Designing a minibinder against a phage tail tube protein

The starting design is a 66-residue minibinder that lays two helices against a phage tail tube protein from Novosphingobium.

Target sequence: MTAVAQYGKDTRTLIKSGSTFIPIAGEQKASRKGSSDSIDTTSKDDGNYKTNGFGQKSITISVNGITKLPDPGYSRLYEVQKQAVPVEEFQLVNELTGEVFFQAKMSVGNFSDDYDQRNGASWSIDLALAAAPTIDKVPDPSYAGSGG

Starting binder: SNMSPEEREEAERSALELIAYAELALAQGYSPRDRRIIRFALRRMIKDLPDSPNNRRMRELYDRLQ

Predicted starting complex, target first:
């Protein structure tokens, strides 16, 4: 069995709009990063090494793309990022199989847009957990939904 | 199948919203990448709502977004 590398281009970010999840047209990259609080566990006199444990986890997703309009996905993202409490539900979907492998309420932050004469308009955001994920699993390359 | 009336109403609303989005994608000439994601969403909804009055339209859009 050969493991297959997973790339940001193989993952699509969907935002909840009304009652359904929709993609943001023009998305180019989504990257998920887990972080843990570091807990100092140094209690030995080994002199040469400091020990640490890890505590509570957080998840950050960075997403960027080009701006394509009209796009309900971009419009919804823009509406959410303007809110005082910029929280909405997001999904990560495997572009090869259609499997939804991550779903959580996320806070939208660090919204950036750029209007460059030569490169066209672009955007980026950071998403951080607003609540525990309701779906969080390893993508299944053999997901049966693609076979049906 | 085991949906409450409220869950069915929400799912039908979601189906209508997905239909409108799929129609926009065709009209605007969305990329193959975007179309694939929309087609996956349609397929999930078609499976979840086999008796929906919106099912025929969702199947039509699924085929047209190829």

The binder's first helix runs past the target's Ser19, Pro23 and Pro72. Its second helix brings charged side chains to the target's Arg12 and Glu95, and nonpolar ones to the surface around Leu14 and Gly98. All structures and binding effects here are model predictions, and experiments might show something different. Each round makes its changes to the best design so far and is compared with it.

Round 1. What does S14Y/R36H do?

Result: Predicted affinity is much lower, and no reliable bound structure emerges. The binder's Ser14 had hydrogen-bonded to the target's Ser19 and Thr20, while its Arg36 only grazed the target's Glu95. Tyrosine may be too bulky for the serine's place, but neither change is tested alone.

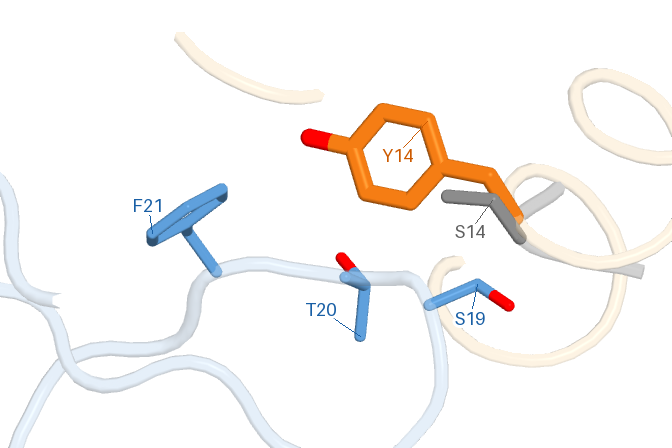
S14Y near the target's Ser19, Thr20 and Phe21, with the old side chain gray, the new one orange and target residues blue. Throughout, dashed lines are the polar contacts of just the one model drawn; the description keeps to bonds found in a majority of the models.

Round 2. How does L24A/D34T fare?

Result: The modelled interaction gets weaker. Alanine at binder position 24 gives up leucine's contact with the target's Pro72. Threonine at 34 still hydrogen-bonds to the target's Arg12, but lacks aspartate's salt bridge and its contact with Ala25. Either loss could be responsible.

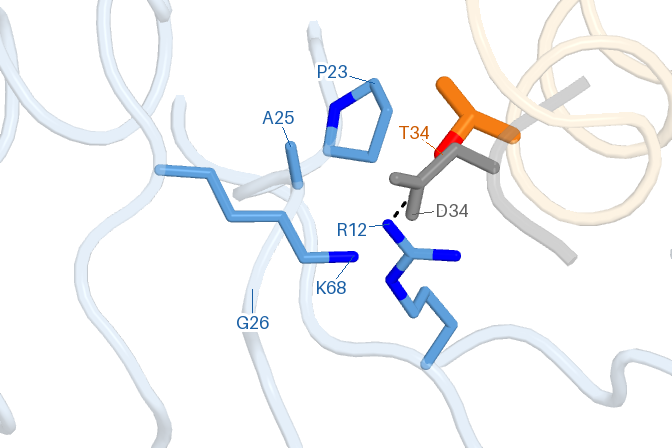
D34T beside the target's Arg12, Ala25 and Lys68.

Round 3. What happens with E17R/D34Y?

Result: Predicted affinity falls sharply, leaving the binder's placement uncertain. Its Glu17 had hydrogen-bonded to the backbone of the target's Ser19, and its Asp34 had paired with the target's Arg12. Removing both acids may suit this surface poorly, as may the added bulk.

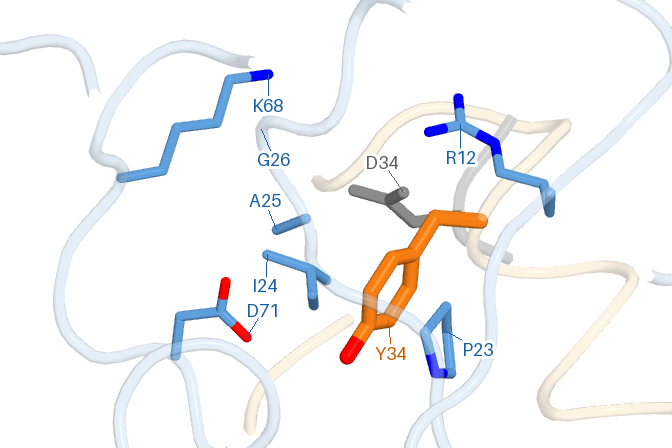
D34Y among the target's Arg12, Ala25, Gly26 and Lys68.

Round 4. What is the effect of R44Q?

Result: Predicted affinity is higher, and R44Q is carried forward. The binder's Arg44 had touched the target's Val100 and hydrogen-bonded to the Gly98 backbone, whereas glutamine makes no lasting contact. Elsewhere, the binder's Ser14 and Tyr21 gain hydrogen bonds to the target's Ser19 and Asp71, respectively, while some other contacts go. The shorter, neutral side chain may let the binder settle differently.

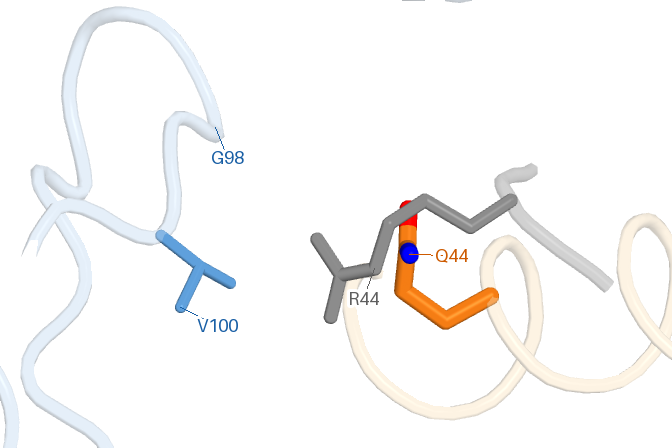
R44Q near the target's Gly98 and Val100.

Round 5. What follows from R33E?

Result: The modelled interaction gets far weaker, with no dependable binding position. The binder's Arg33 had formed a salt bridge with the target's Glu95 and hydrogen bonds to the backbone of Lys9, Thr11 and Glu27. Glutamate cannot donate those bonds and probably repels Glu95, apparently outweighing any attraction to the target's nearby Arg12.

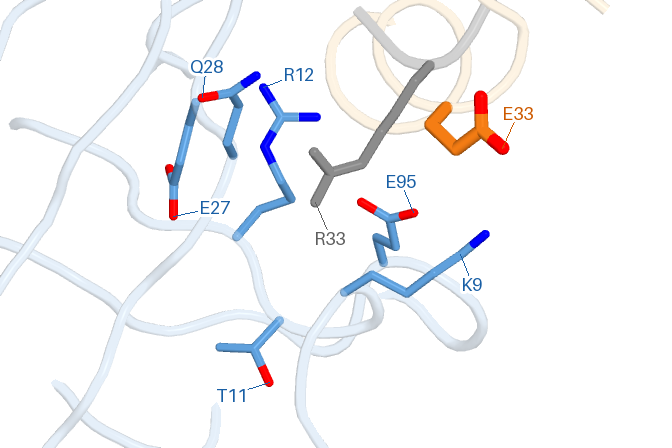
R33E among the target's Lys9, Thr11, Arg12, Glu27 and Glu95.

Round 6. How does L24I/A41S compare?

Result: The modelled interaction gets stronger, and both changes join R44Q in the best design so far. The binder's Ile24 rests against the target's Pro70 and Pro72, as leucine did. Its Ser41 hydrogen-bonds to the backbone of the target's Phe21, which alanine only brushed, and its Tyr21 now reaches the target's Gly73. The new hydrogen bond is a plausible cause, though the two changes cannot be separated.

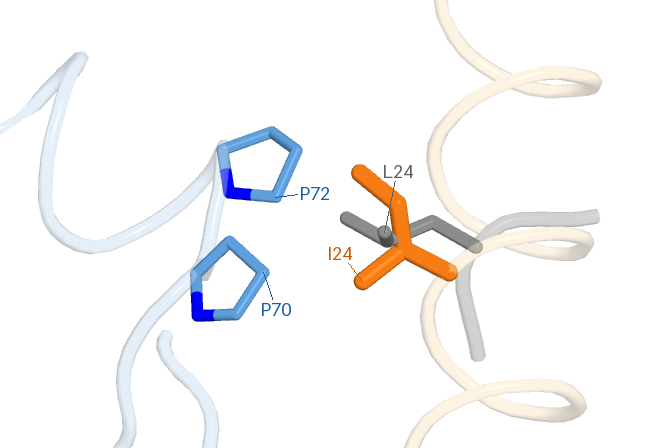
L24I beside the target's Pro70 and Pro72.

Round 7. What does F40H do?

Result: Predicted affinity is much lower. The binder's Phe40 had covered a largely nonpolar patch formed by the target's Leu14, Val93, Gly98 and Val100. Histidine touches Thr97 and Gly98 and hydrogen-bonds to the Glu95 backbone, but leaves the leucine and valines. That bond seems a poor exchange for hydrophobic packing.

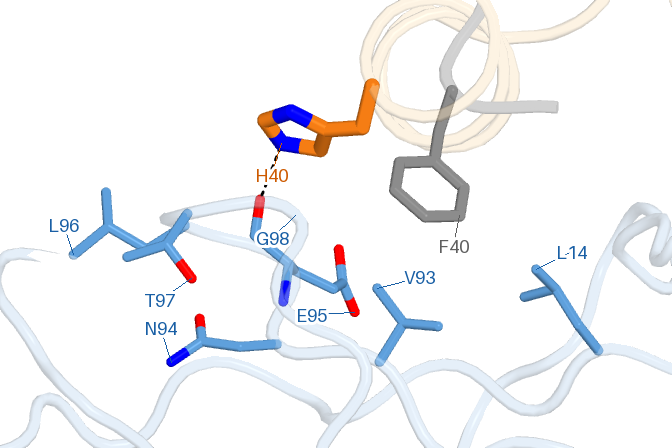
F40H near the target's Leu14, Val93, Glu95, Thr97 and Gly98.

Round 8. What happens with A11Y/Y30A?

Result: The modelled interaction weakens greatly. The binder's Tyr30 had lain against the target's Ala25 and hydrogen-bonded to the Pro70 backbone, and alanine does neither. The new tyrosine at binder position 11 finds no steady partner. Losing Tyr30 is the likelier cause, but it is not isolated.

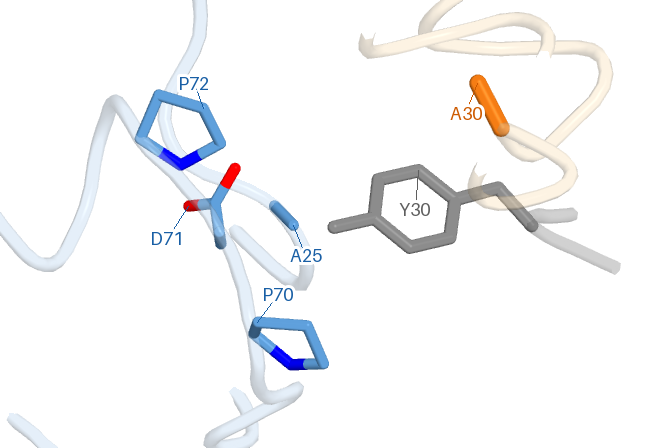
Y30A near the target's Ala25, Pro70 and Pro72.

Round 9. How does R33K/D34H fare?

Result: Predicted affinity drops steeply, and the complex cannot be modelled with confidence. Lysine keeps the charge of the binder's Arg33 but probably cannot reproduce its spread of hydrogen bonds. Histidine removes the negative charge of the binder's Asp34, which by now pairs with both Arg12 and Lys68 on the target. Either change might be enough.

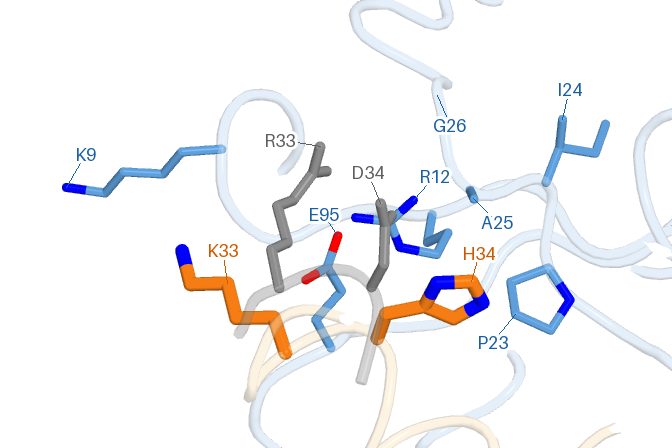
R33K and D34H near the target's Lys9, Arg12, Gly26 and Glu95.

Round 10. What is the effect of E10V/S14A?

Result: The modelled interaction is far weaker. Alanine at binder position 14 still touches the target's Ser19 and Thr20, but loses serine's hydrogen bonds to Ser19. Valine at 10 gives up glutamate's contact with the target's Gly18. The missing hydroxyl may matter most, though the pair leaves that open.

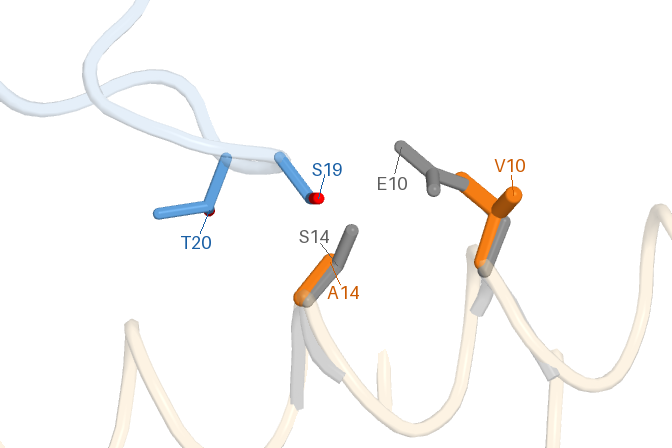
S14A and E10V near the target's Ser19 and Thr20, with the old binder laid onto the new pose.

Round 11. What follows from M3F?

Result: Predicted affinity is essentially unchanged, and the change is not kept. Binder position 3 lies in a loop where neither methionine nor phenylalanine holds any contact with the target.

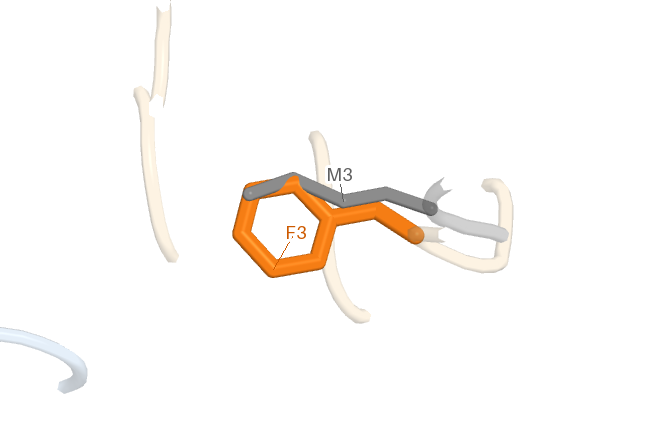
M3F, with no target residue close enough to be drawn.

Round 12. What does I37A do?

Result: Predicted affinity is higher, so I37A joins the best design so far. Alanine keeps isoleucine's contacts with the target's Arg12 and Pro23 but no longer reaches Leu14. The binder's Tyr21 gains a hydrogen bond to the backbone of the target's Gly73. A smaller side chain may let the second helix sit more comfortably.

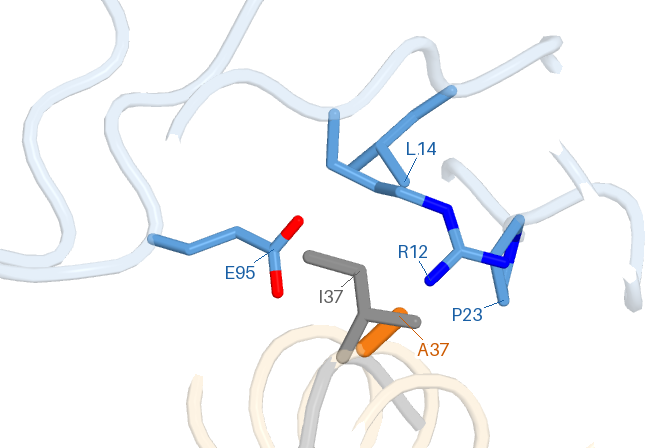
I37A among the target's Arg12, Leu14 and Pro23.

Round 13. How does E10R compare?

Result: The modelled interaction stays about the same, and the binder keeps Glu10. In this design glutamate only skims the target's Gly18 and Ser19, and arginine only skims Ser19. Charge seems to matter little at this edge of the interface.

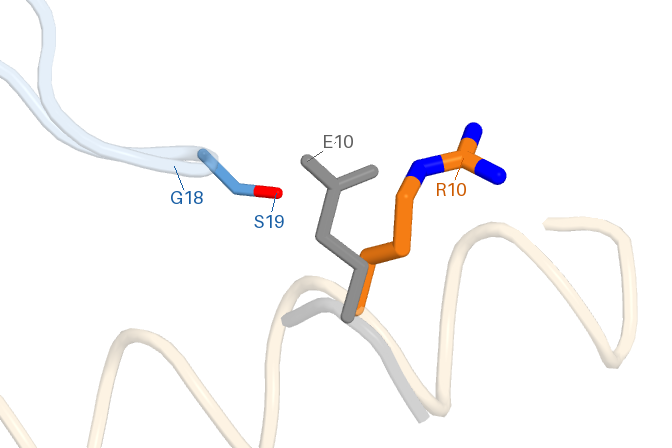
E10R near the target's Gly18 and Ser19.

Round 14. What happens with L18F/D34L?

Result: Predicted affinity is far lower, with no trustworthy bound arrangement. The binder's Leu18 had made only glancing contact with the target's Thr20 and Ile22. Leucine at 34 can replace neither aspartate's salt bridges nor its hydrogen bond to the target's Gly26 backbone. That is the likelier problem, though the larger Phe18 could contribute.

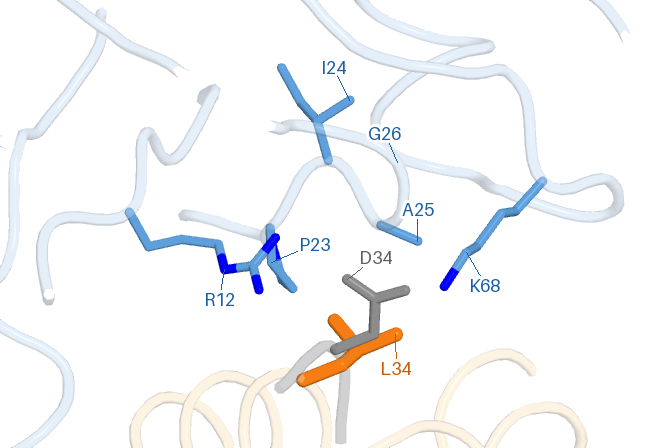
D34L among the target's Arg12, Gly26 and Lys68.

Round 15. How does L18E/Y30Q fare?

Result: The modelled interaction gets much weaker, and the binder finds no convincing position. Glutamine lacks the ring with which the binder's Tyr30 spanned the target's Ala25 and Pro70. Glutamate at 18 puts a charge near the target's nonpolar Ile22 and might also disturb the binder's fold. Their effects cannot be told apart.

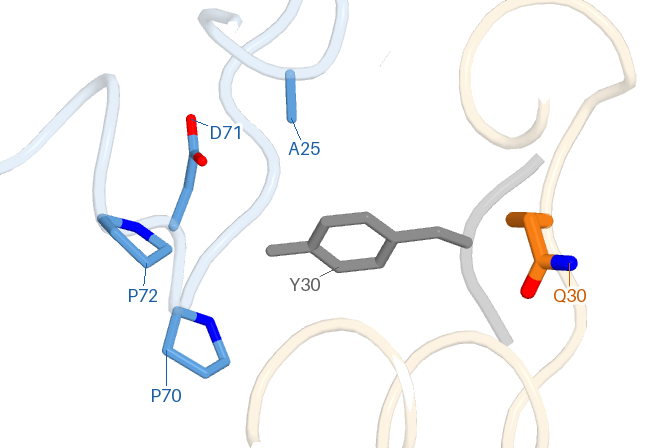
Y30Q near the target's Ala25, Pro70 and Pro72.

Round 16. What is the effect of A37W?

Result: Predicted affinity falls by a wide margin, and no reliable complex forms in the model. The binder's Ala37 had fitted against the target's Arg12 and Pro23. With alanine ahead of both isoleucine and tryptophan, space here is probably tight.

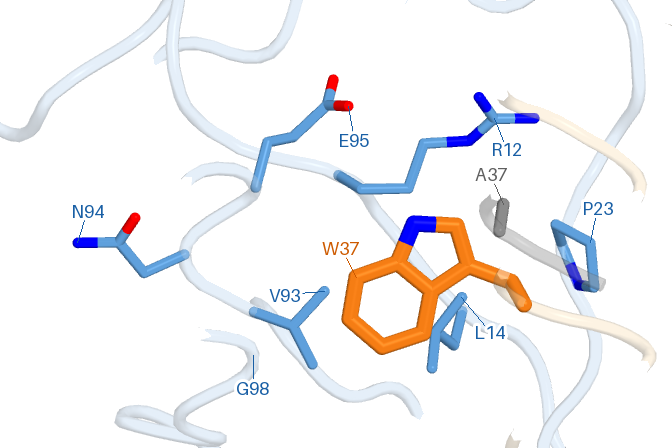
A37W among the target's Arg12, Leu14, Pro23 and Val93.

The best design overall comes from round 12 and carries L24I/I37A/A41S/R44Q. Its predicted affinity is much higher than the starting design's, and its interface is modelled with confidence.

Final binder: SNMSPEEREEAERSALELIAYAEIALAQGYSPRDRRAIRFSLRQMIKDLPDSPNNRRMRELYDRLQ

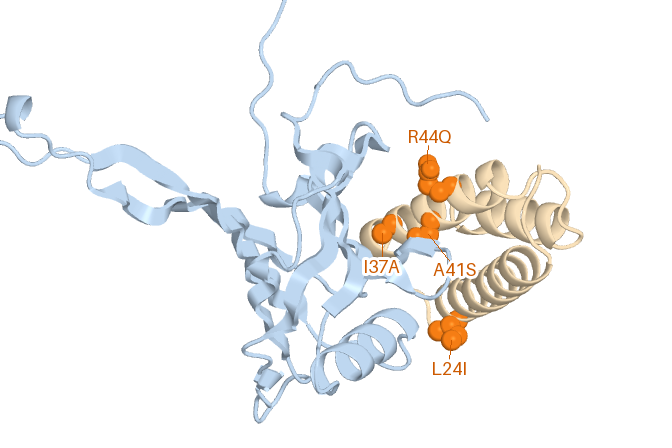
The whole final complex, with the target pale blue, the binder pale orange and side chains that differ from the start as orange spheres.

What does this target want from a binder? The clearest evidence concerns the second helix. The predictions favor arginine at binder position 33 to meet the target's Glu95 and nearby backbone, a small residue at 37, and phenylalanine at 40 to cover the target's Leu14, Val93 and Val100. At 44 they prefer glutamine to arginine.

Less certainly, because the changes came in pairs, they favor aspartate at 34 facing the target's Arg12 and Lys68, serines at 14 and 41 for hydrogen bonding, and isoleucine at 24 and tyrosine at 30 beside the target's Pro70. The binder's Tyr21 makes extensive contact around the target's Pro23 and Pro72, but is never varied. Positions 3 and 10 each tolerate the single change tried there.

The predictions argue against a negative charge at 33, bulk at 37 and a polar ring at 40, and probably against giving up the acid at 34, the hydroxyl at 14 or the aromatic ring at 30.